Engineer: What surface of the target does the binder cover?

Analyst: A mostly helical face of a Sel1 repeat family protein from Paraburkholderia, with hydrophobic side chains bordered by charged ones. The structures and binding changes are all computed, and none is confirmed by measurement.

Engineer: The target sequence is: MRRSETRGLNASVRTKRDPTAALALYDRSIRHGHRHVALLRYMDARDLAAPLTQAHHEYAEKIASSLSATDIERILGQAVDRSRQRQRAASNIHADEAA

The starting minibinder, our first parent sequence, is: DKEYEKRFEEAEKRLKKRFKELGVKDKELQRKFMAYFRIFGFGGLDQSSDIEVFDKTIEKIFDRIEYLIKVYKEKEKKK

This is the structural model for those sequences.
């Protein structure tokens, strides 16, 4: 996995709310065994209505069941913050379009 | 958006009632499964204006959480 590819995918998720990019990031985290980051990216993919399969949901469930409540709450807080940042960016775009 | 907030609150109350029905009395564990609820309901519920889609999504999330509770309880019995 190349850092420039990952930066590009992250930018697409952040600025274009790209569900395909969010799913690609999640898949890469699963392959690399980055459990906490994978759960966070799963939540990004959920937020953007990415086409998650049953296997994707089952992996997230296994990760969440293995984590402490504190870890889950921290990851949830991070996902909420990222969602709010995406929504703020979208609202600015809507405001510009409406104006 | 008040309708969304109201339905989210109702769903959270239903989940808490479900904890009692399924025997999840540990506060730490309830906190964990409430966080699960927010993980699996994250995003899609906020952006949907279709109540039917919202309700179906809630039901899917509840099914998921019940599965996770079952898995957790099986692991505890093995300890």

The first trial puts lysine in place of Asp46, a residue in the binder's second helix with no steady target contact. How would that change engagement?

Analyst: It is predicted to strengthen engagement, and the lysine is carried forward. It has no steady partner either, but binder Gln47 gains a hydrogen bond to the backbone of target Asp47. Reversing the charge may help near that acidic residue.

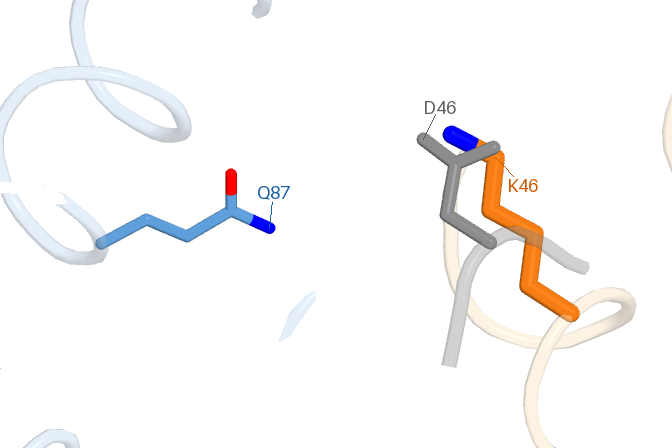
Lysine in place of Asp46 near target Gln87, with the old side chain gray, the new one orange and target residues blue. Here and below, any dashes link polar atoms that lie close in one sampled model; the text follows the consensus of the predictions, so the two can differ.

Engineer: In the same helix, take tryptophan in place of Tyr36, which lies against target Glu61 and Ala64, and leucine in place of Ile39, which meets target Leu39, Met43 and Ile72. Stronger or weaker?

Analyst: Stronger in the predictions, so both join the parent sequence. Each keeps its partners, while binder Arg31 gains a hydrogen bond to target Thr70 and the binder's Gln47 bond disappears. The broader ring or reshaped aliphatic side chain may fit better, but their effects cannot be separated.

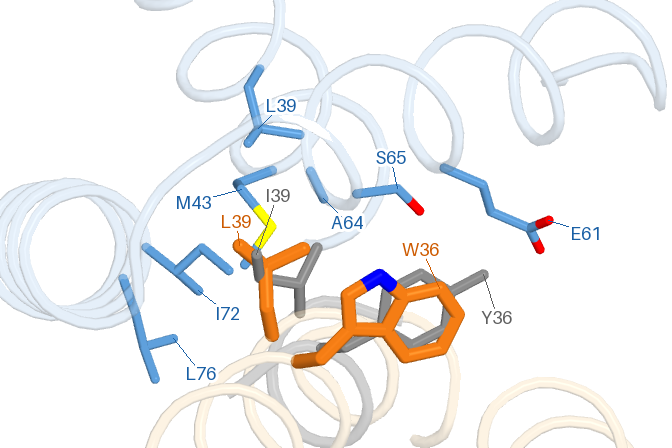
Leucine in place of Ile39 and tryptophan in place of Tyr36, with target Leu39, Met43, Glu61, Ala64 and Ile72.

Engineer: Binder Arg31 also rests on target Ala69 and forms a salt bridge with target Glu73, while binder Gly43 grazes target Arg46. How would binding shift with phenylalanine in place of Arg31 and aspartate in place of Gly43?

Analyst: It is expected to weaken, so neither stays. The phenylalanine only brushes target Ala69, and the aspartate forms no salt bridge with target Arg46. Losing the arginine's polar bonds is a plausible cause.

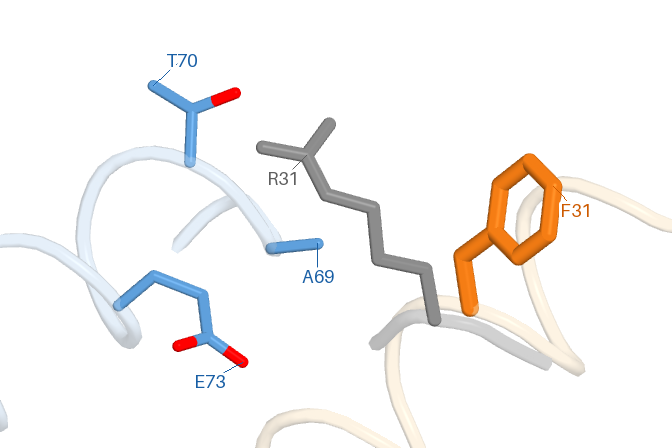
Phenylalanine in place of Arg31, with target Ala69, Thr70 and Glu73.

Engineer: What happens to engagement with glutamine in place of Ala35, which sits against target Ile72, and lysine in place of Arg38, which skims target Leu76?

Analyst: Predicted engagement falls sharply, and both are dropped. The glutamine reaches target Ile72 and Glu73, and the lysine lies against target Leu76. Contacts alone don't explain the fall, though a long polar side chain may crowd a spot suited to alanine.

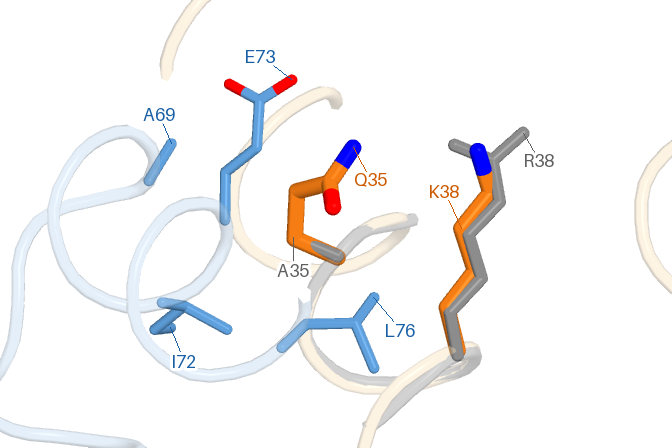
Glutamine in place of Ala35 and lysine in place of Arg38, with target Ile72, Glu73 and Leu76.

Engineer: In the binder's third helix, Arg64 forms a salt bridge with target Glu61. Does tyrosine in place of Arg64 make a stronger or weaker binder?

Analyst: A weaker one, as modelled, so the arginine stays. Tyrosine touches target Glu61 and hydrogen bonds to it, but a neutral hydroxyl probably cannot make up for the lost charge pairing.

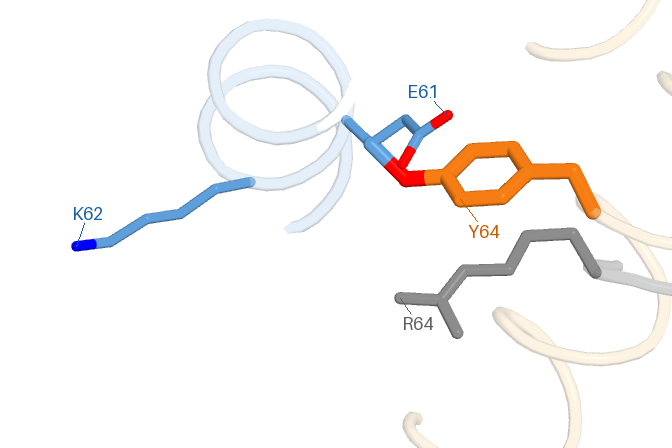
Tyrosine in place of Arg64, with target Glu61 and Lys62.

Engineer: How would binding shift with valine in place of Arg31 and lysine in place of Arg64, the residues paired with target Glu73 and Glu61 respectively?

Analyst: It is predicted to weaken, and the parent sequence stands. Lysine preserves its salt bridge, whereas valine loses the bonds to target Thr70 and Glu73, making valine the likelier cause.

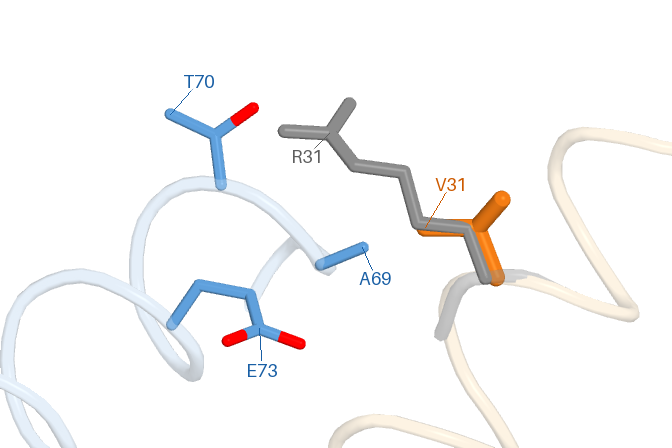
Valine in place of Arg31, with target Ala69, Thr70 and Glu73.

Engineer: In the second helix, binder Phe40 contacts target Tyr42, Ala60, Glu61 and Ala64, and binder Phe42 covers target Met43, Asp47, Leu76, Ala79 and Val80. How does engagement change with tyrosine in place of Phe40, tryptophan in place of Phe42 and methionine in place of Leu45, which has no steady partner?

Analyst: Computed engagement weakens, so none is kept. The tyrosine hydrogen bonds to the backbone of target Glu61 but leaves both alanines. The tryptophan adds target Ser83, and the methionine finds no partner. Either larger ring might fit less well.

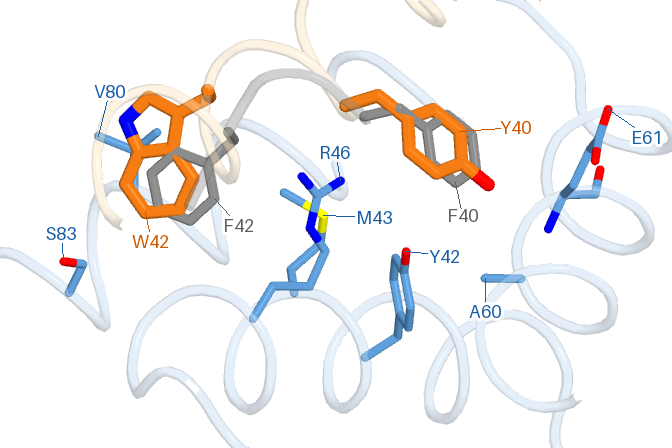
Tryptophan in place of Phe42 and tyrosine in place of Phe40, with target Tyr42, Met43, Glu61, Val80 and Ser83.

Engineer: Binder Leu39 sits among target Leu39, Met43 and Ile72. Is the variant with phenylalanine in place of Leu39 stronger or weaker?

Analyst: Weaker by prediction, so leucine remains. The ring keeps those partners and adds target Tyr42 and Ile75. This hydrophobic patch seems to care more about shape than about extra contact.

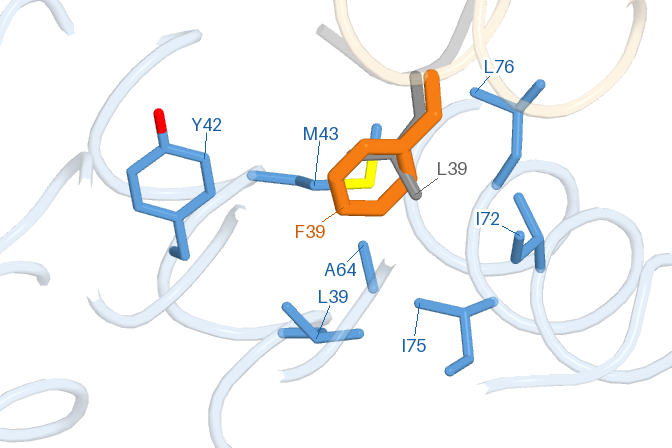
Phenylalanine in place of Leu39, with target Leu39, Tyr42, Met43, Ile72 and Ile75.

Engineer: Binder Lys32 hydrogen bonds to the backbone of target Ser65 and Leu67. How would binding shift with glutamine in place of Lys32, serine in place of Ala35 beside target Ile72, and lysine in place of Arg64 opposite target Glu61?

Analyst: It is expected to weaken greatly, and all are discarded. The variant has no reliably predicted position on the target, so its contacts are unknown. Losing Lys32's backbone bonds or putting a hydroxyl against a hydrophobic residue could contribute.

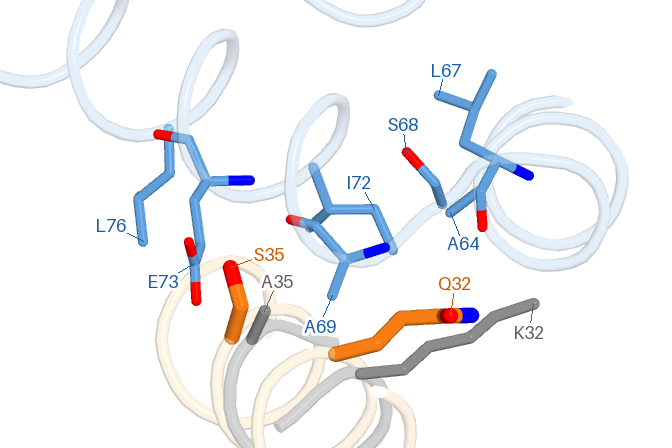
Glutamine in place of Lys32 and serine in place of Ala35, laid onto the earlier design's pose near target Leu67, Ala69 and Ile72.

Engineer: In the third helix, take glutamate in place of Thr57, which has no steady partner, and lysine in place of Arg64, which pairs with target Glu61. How would engagement change?

Analyst: It strengthens in the predictions, and both enter the parent sequence. Lysine keeps the salt bridge, and the glutamate makes no steady contact. Binder Lys32 now reaches target Ile72, binder Trp36 reaches target Ser65, and the binder's Gln47 bond returns. The binder may settle better overall, though neither replacement can take sole credit.

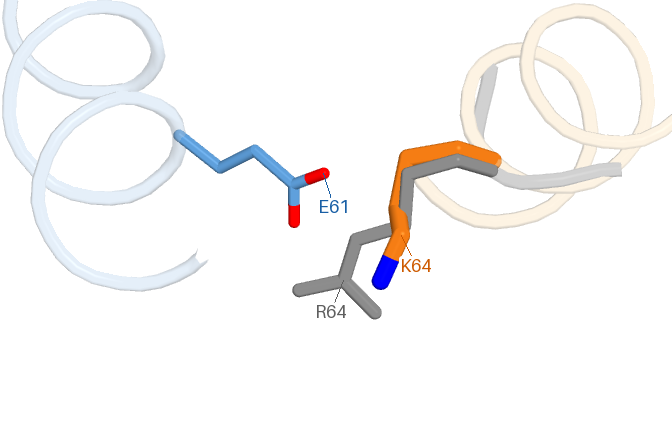
Lysine in place of Arg64, with target Glu61.

Engineer: Consider glutamine in place of Arg31, the partner of target Thr70 and Glu73, and histidine in place of Phe42, which spans target Met43, Leu76 and Val80. Stronger or weaker?

Analyst: Predicted weaker, so both are set aside. Glutamine merely grazes target Ala69, and histidine retains only target Leu76. The lost polar bonds and reduced hydrophobic cover could each matter.

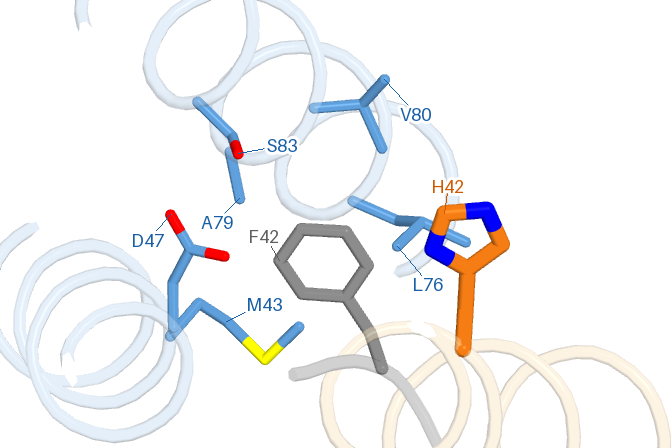
Histidine in place of Phe42, with target Met43, Leu76 and Val80.

Engineer: Beside that phenylalanine, binder Gly43 and Gly44 only skim target Arg46. How would binding shift with tyrosine in place of Phe42, valine in place of Gly43 and proline in place of Gly44?

Analyst: It is predicted to strengthen greatly, and all three are carried forward. The tyrosine holds target Met43, Leu76 and Val80 and hydrogen bonds to target Ser83, as binder Lys46 now does too. Valine rests on target Arg46, which proline only brushes. Replacing flexible glycines may also stiffen this stretch, but the contributions are not separable.

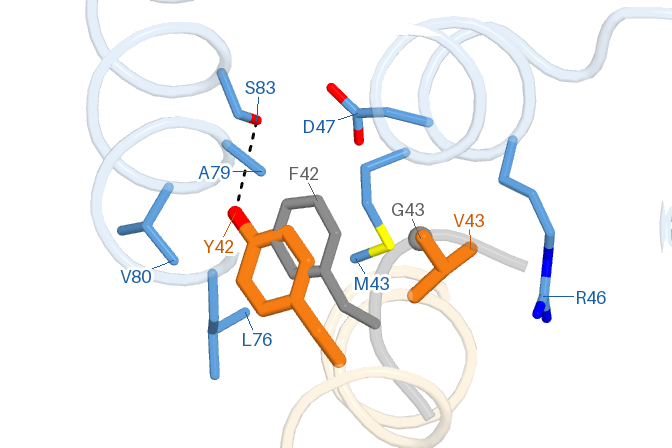
Tyrosine in place of Phe42 and valine in place of Gly43, with target Met43, Arg46, Leu76, Val80 and Ser83.

Engineer: Binder Phe33 has no steady target contact, and binder Gln47 bonds to the backbone of target Asp47. What does tyrosine in place of each do to engagement?

Analyst: Modelled engagement weakens, and neither is kept. Binder Tyr33 finds no partner, while binder Tyr47 hydrogen bonds to target Asp47 without the backbone bond. That exchange may be unfavorable.

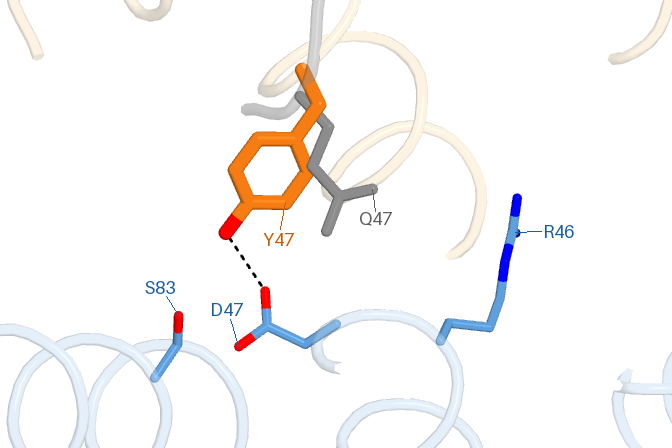
Tyrosine in place of Gln47, with target Arg46, Asp47 and Ser83.

Engineer: Take histidine in place of Arg31, still bonded to target Thr70 and Glu73, and leucine in place of Phe40, which covers target Tyr42, Ala60, Glu61 and Ala64. Stronger or weaker?

Analyst: Far weaker, as computed, so the parent sequence holds. Histidine loses both polar bonds. Leucine loses the ring's packing, making only a hydrogen bond from its backbone to target Arg46. Two anchors appear to loosen together.

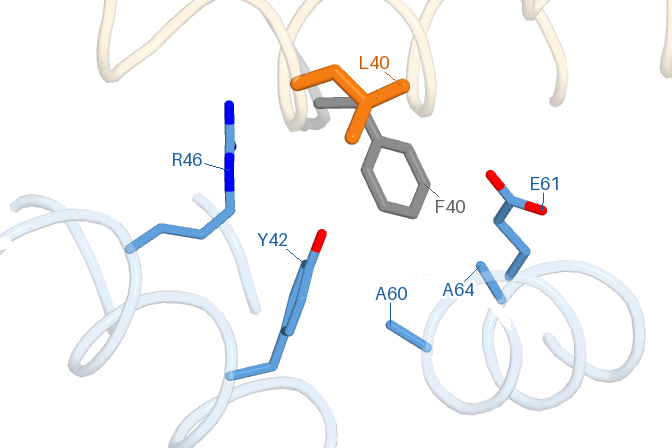
Leucine in place of Phe40, with target Tyr42, Arg46, Ala60, Glu61 and Ala64.

Engineer: How would binding shift with asparagine in place of Asp63 and tryptophan in place of Tyr72, third-helix residues without steady target contacts?

Analyst: It is expected to stay about the same, and the parent sequence is unchanged. Neither new side chain engages the target, which probably explains the tolerance.

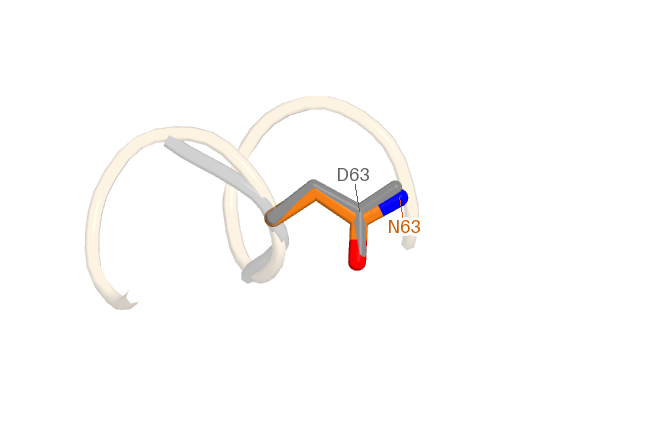
Asparagine in place of Asp63, with no target residue close enough to draw.

Engineer: Binder Met34, in the second helix, also lacks a steady partner. How would isoleucine in place of Met34 change engagement?

Analyst: It is predicted to weaken engagement, so methionine stays. Isoleucine makes no steady contact either, yet binder Tyr42 loses its bond to target Ser83. Branching close to the backbone may disturb the helix, an indirect effect.

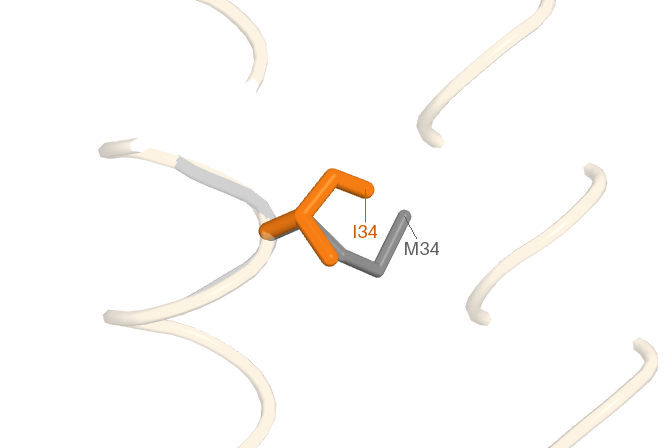
Isoleucine in place of Met34, with no target residue close enough to draw.

Engineer: Is tyrosine in place of Gln47 stronger or weaker on its own, given the glutamine's bond to the backbone of target Asp47?

Analyst: Weaker in the predictions, so glutamine remains. The tyrosine lies against target Asp47 and hydrogen bonds to it, but the backbone bond is gone. This replacement alone is unfavorable, perhaps because a rigid ring cannot reproduce glutamine's geometry.

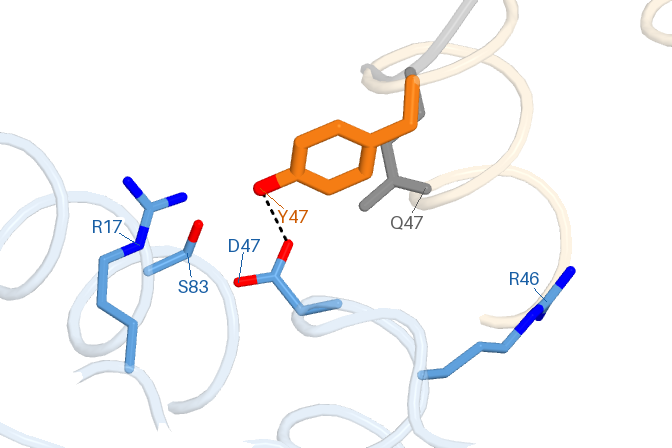
Tyrosine in place of Gln47, with target Arg17, Arg46, Asp47 and Ser83.

Engineer: Binder Lys46 now forms a salt bridge with target Asp47 and bonds to target Ser83, while binder Glu57 grazes target Arg46. How would binding shift with glutamine in place of Lys46 and leucine in place of Glu57?

Analyst: It is expected to weaken, and both are dropped. Glutamine only brushes target Gln87, leucine has no steady partner, and binder Tyr42 loses its bond to target Ser83. Removing charges that complement the target probably outweighs new bonds from the binder's backbone to target Arg46.

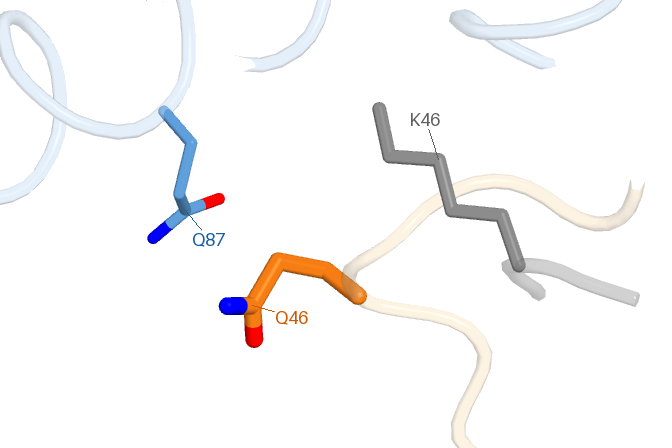
Glutamine in place of Lys46 near target Gln87, with the old binder laid onto the new pose.

Engineer: Binder Leu39 contacts target Leu39, Met43, Ile72 and Leu76, and binder Lys64 pairs with target Glu61. How would methionine in place of Leu39 and tyrosine in place of Lys64 change engagement?

Analyst: Predicted engagement drops steeply, so neither is kept. Methionine adds target Ile75, while tyrosine trades the salt bridge for a hydrogen bond, and binder Trp36 and Phe40 lose some packing. Tyrosine was unfavorable here by itself earlier, so it probably contributes, but methionine's share is unknown.

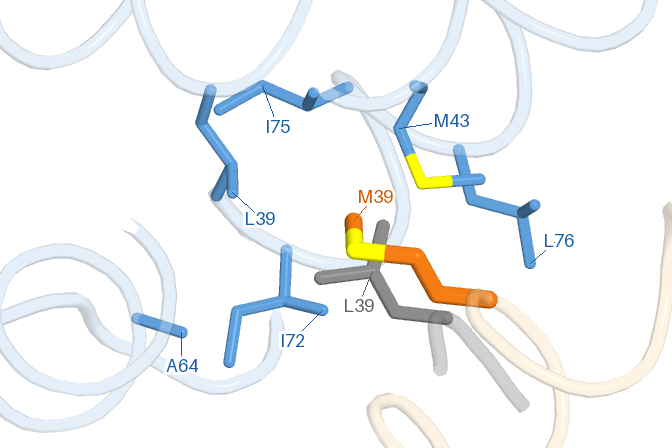
Methionine in place of Leu39, with target Leu39, Met43, Ile72, Ile75 and Leu76.

Engineer: Which design comes out best overall?

Analyst: The parent sequence from the twelfth trial, predicted to bind far better than the start, with a confidently modelled interface. Its replacements are Trp36, Leu39, Tyr42, Val43, Pro44, Lys46, Glu57 and Lys64.

Its sequence is: DKEYEKRFEEAEKRLKKRFKELGVKDKELQRKFMAWFRLFGYVPLKQSSDIEVFDKEIEKIFDKIEYLIKVYKEKEKKK

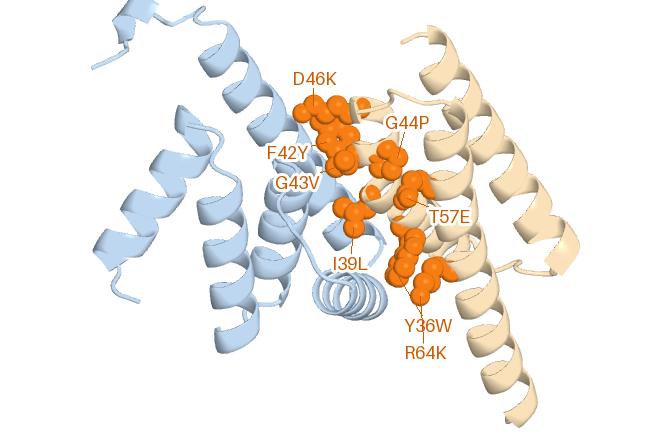
The final complex, with the target pale blue, the binder pale orange and side chains that differ from the start as orange spheres.

Engineer: What does this target want from a binder?

Analyst: The predictions favor a closely fitted hydrophobic center on the binder's second helix: small Ala35 against target Ile72, Leu39 in the patch around target Met43, and aromatic Trp36 and Phe40 over target Ala64. Binder Tyr42 adds a ring that also bonds to target Ser83, followed by valine and proline, though these three are supported only as a group.

Around that center, they favor positive charges facing the target's acids: binder Arg31 at target Glu73, Lys46 at target Asp47 and Lys64 at target Glu61. Binder Lys32 and Gln47 supply hydrogen bonds to the target's backbone.

They disfavor giving up those charges, or putting phenylalanine at binder position 39, tyrosine at 47 or isoleucine at 34. Polar residues at binder position 35 also look risky, although they appear only alongside other replacements. Extra contacts are not enough to improve predicted binding when shape or charge fits less well.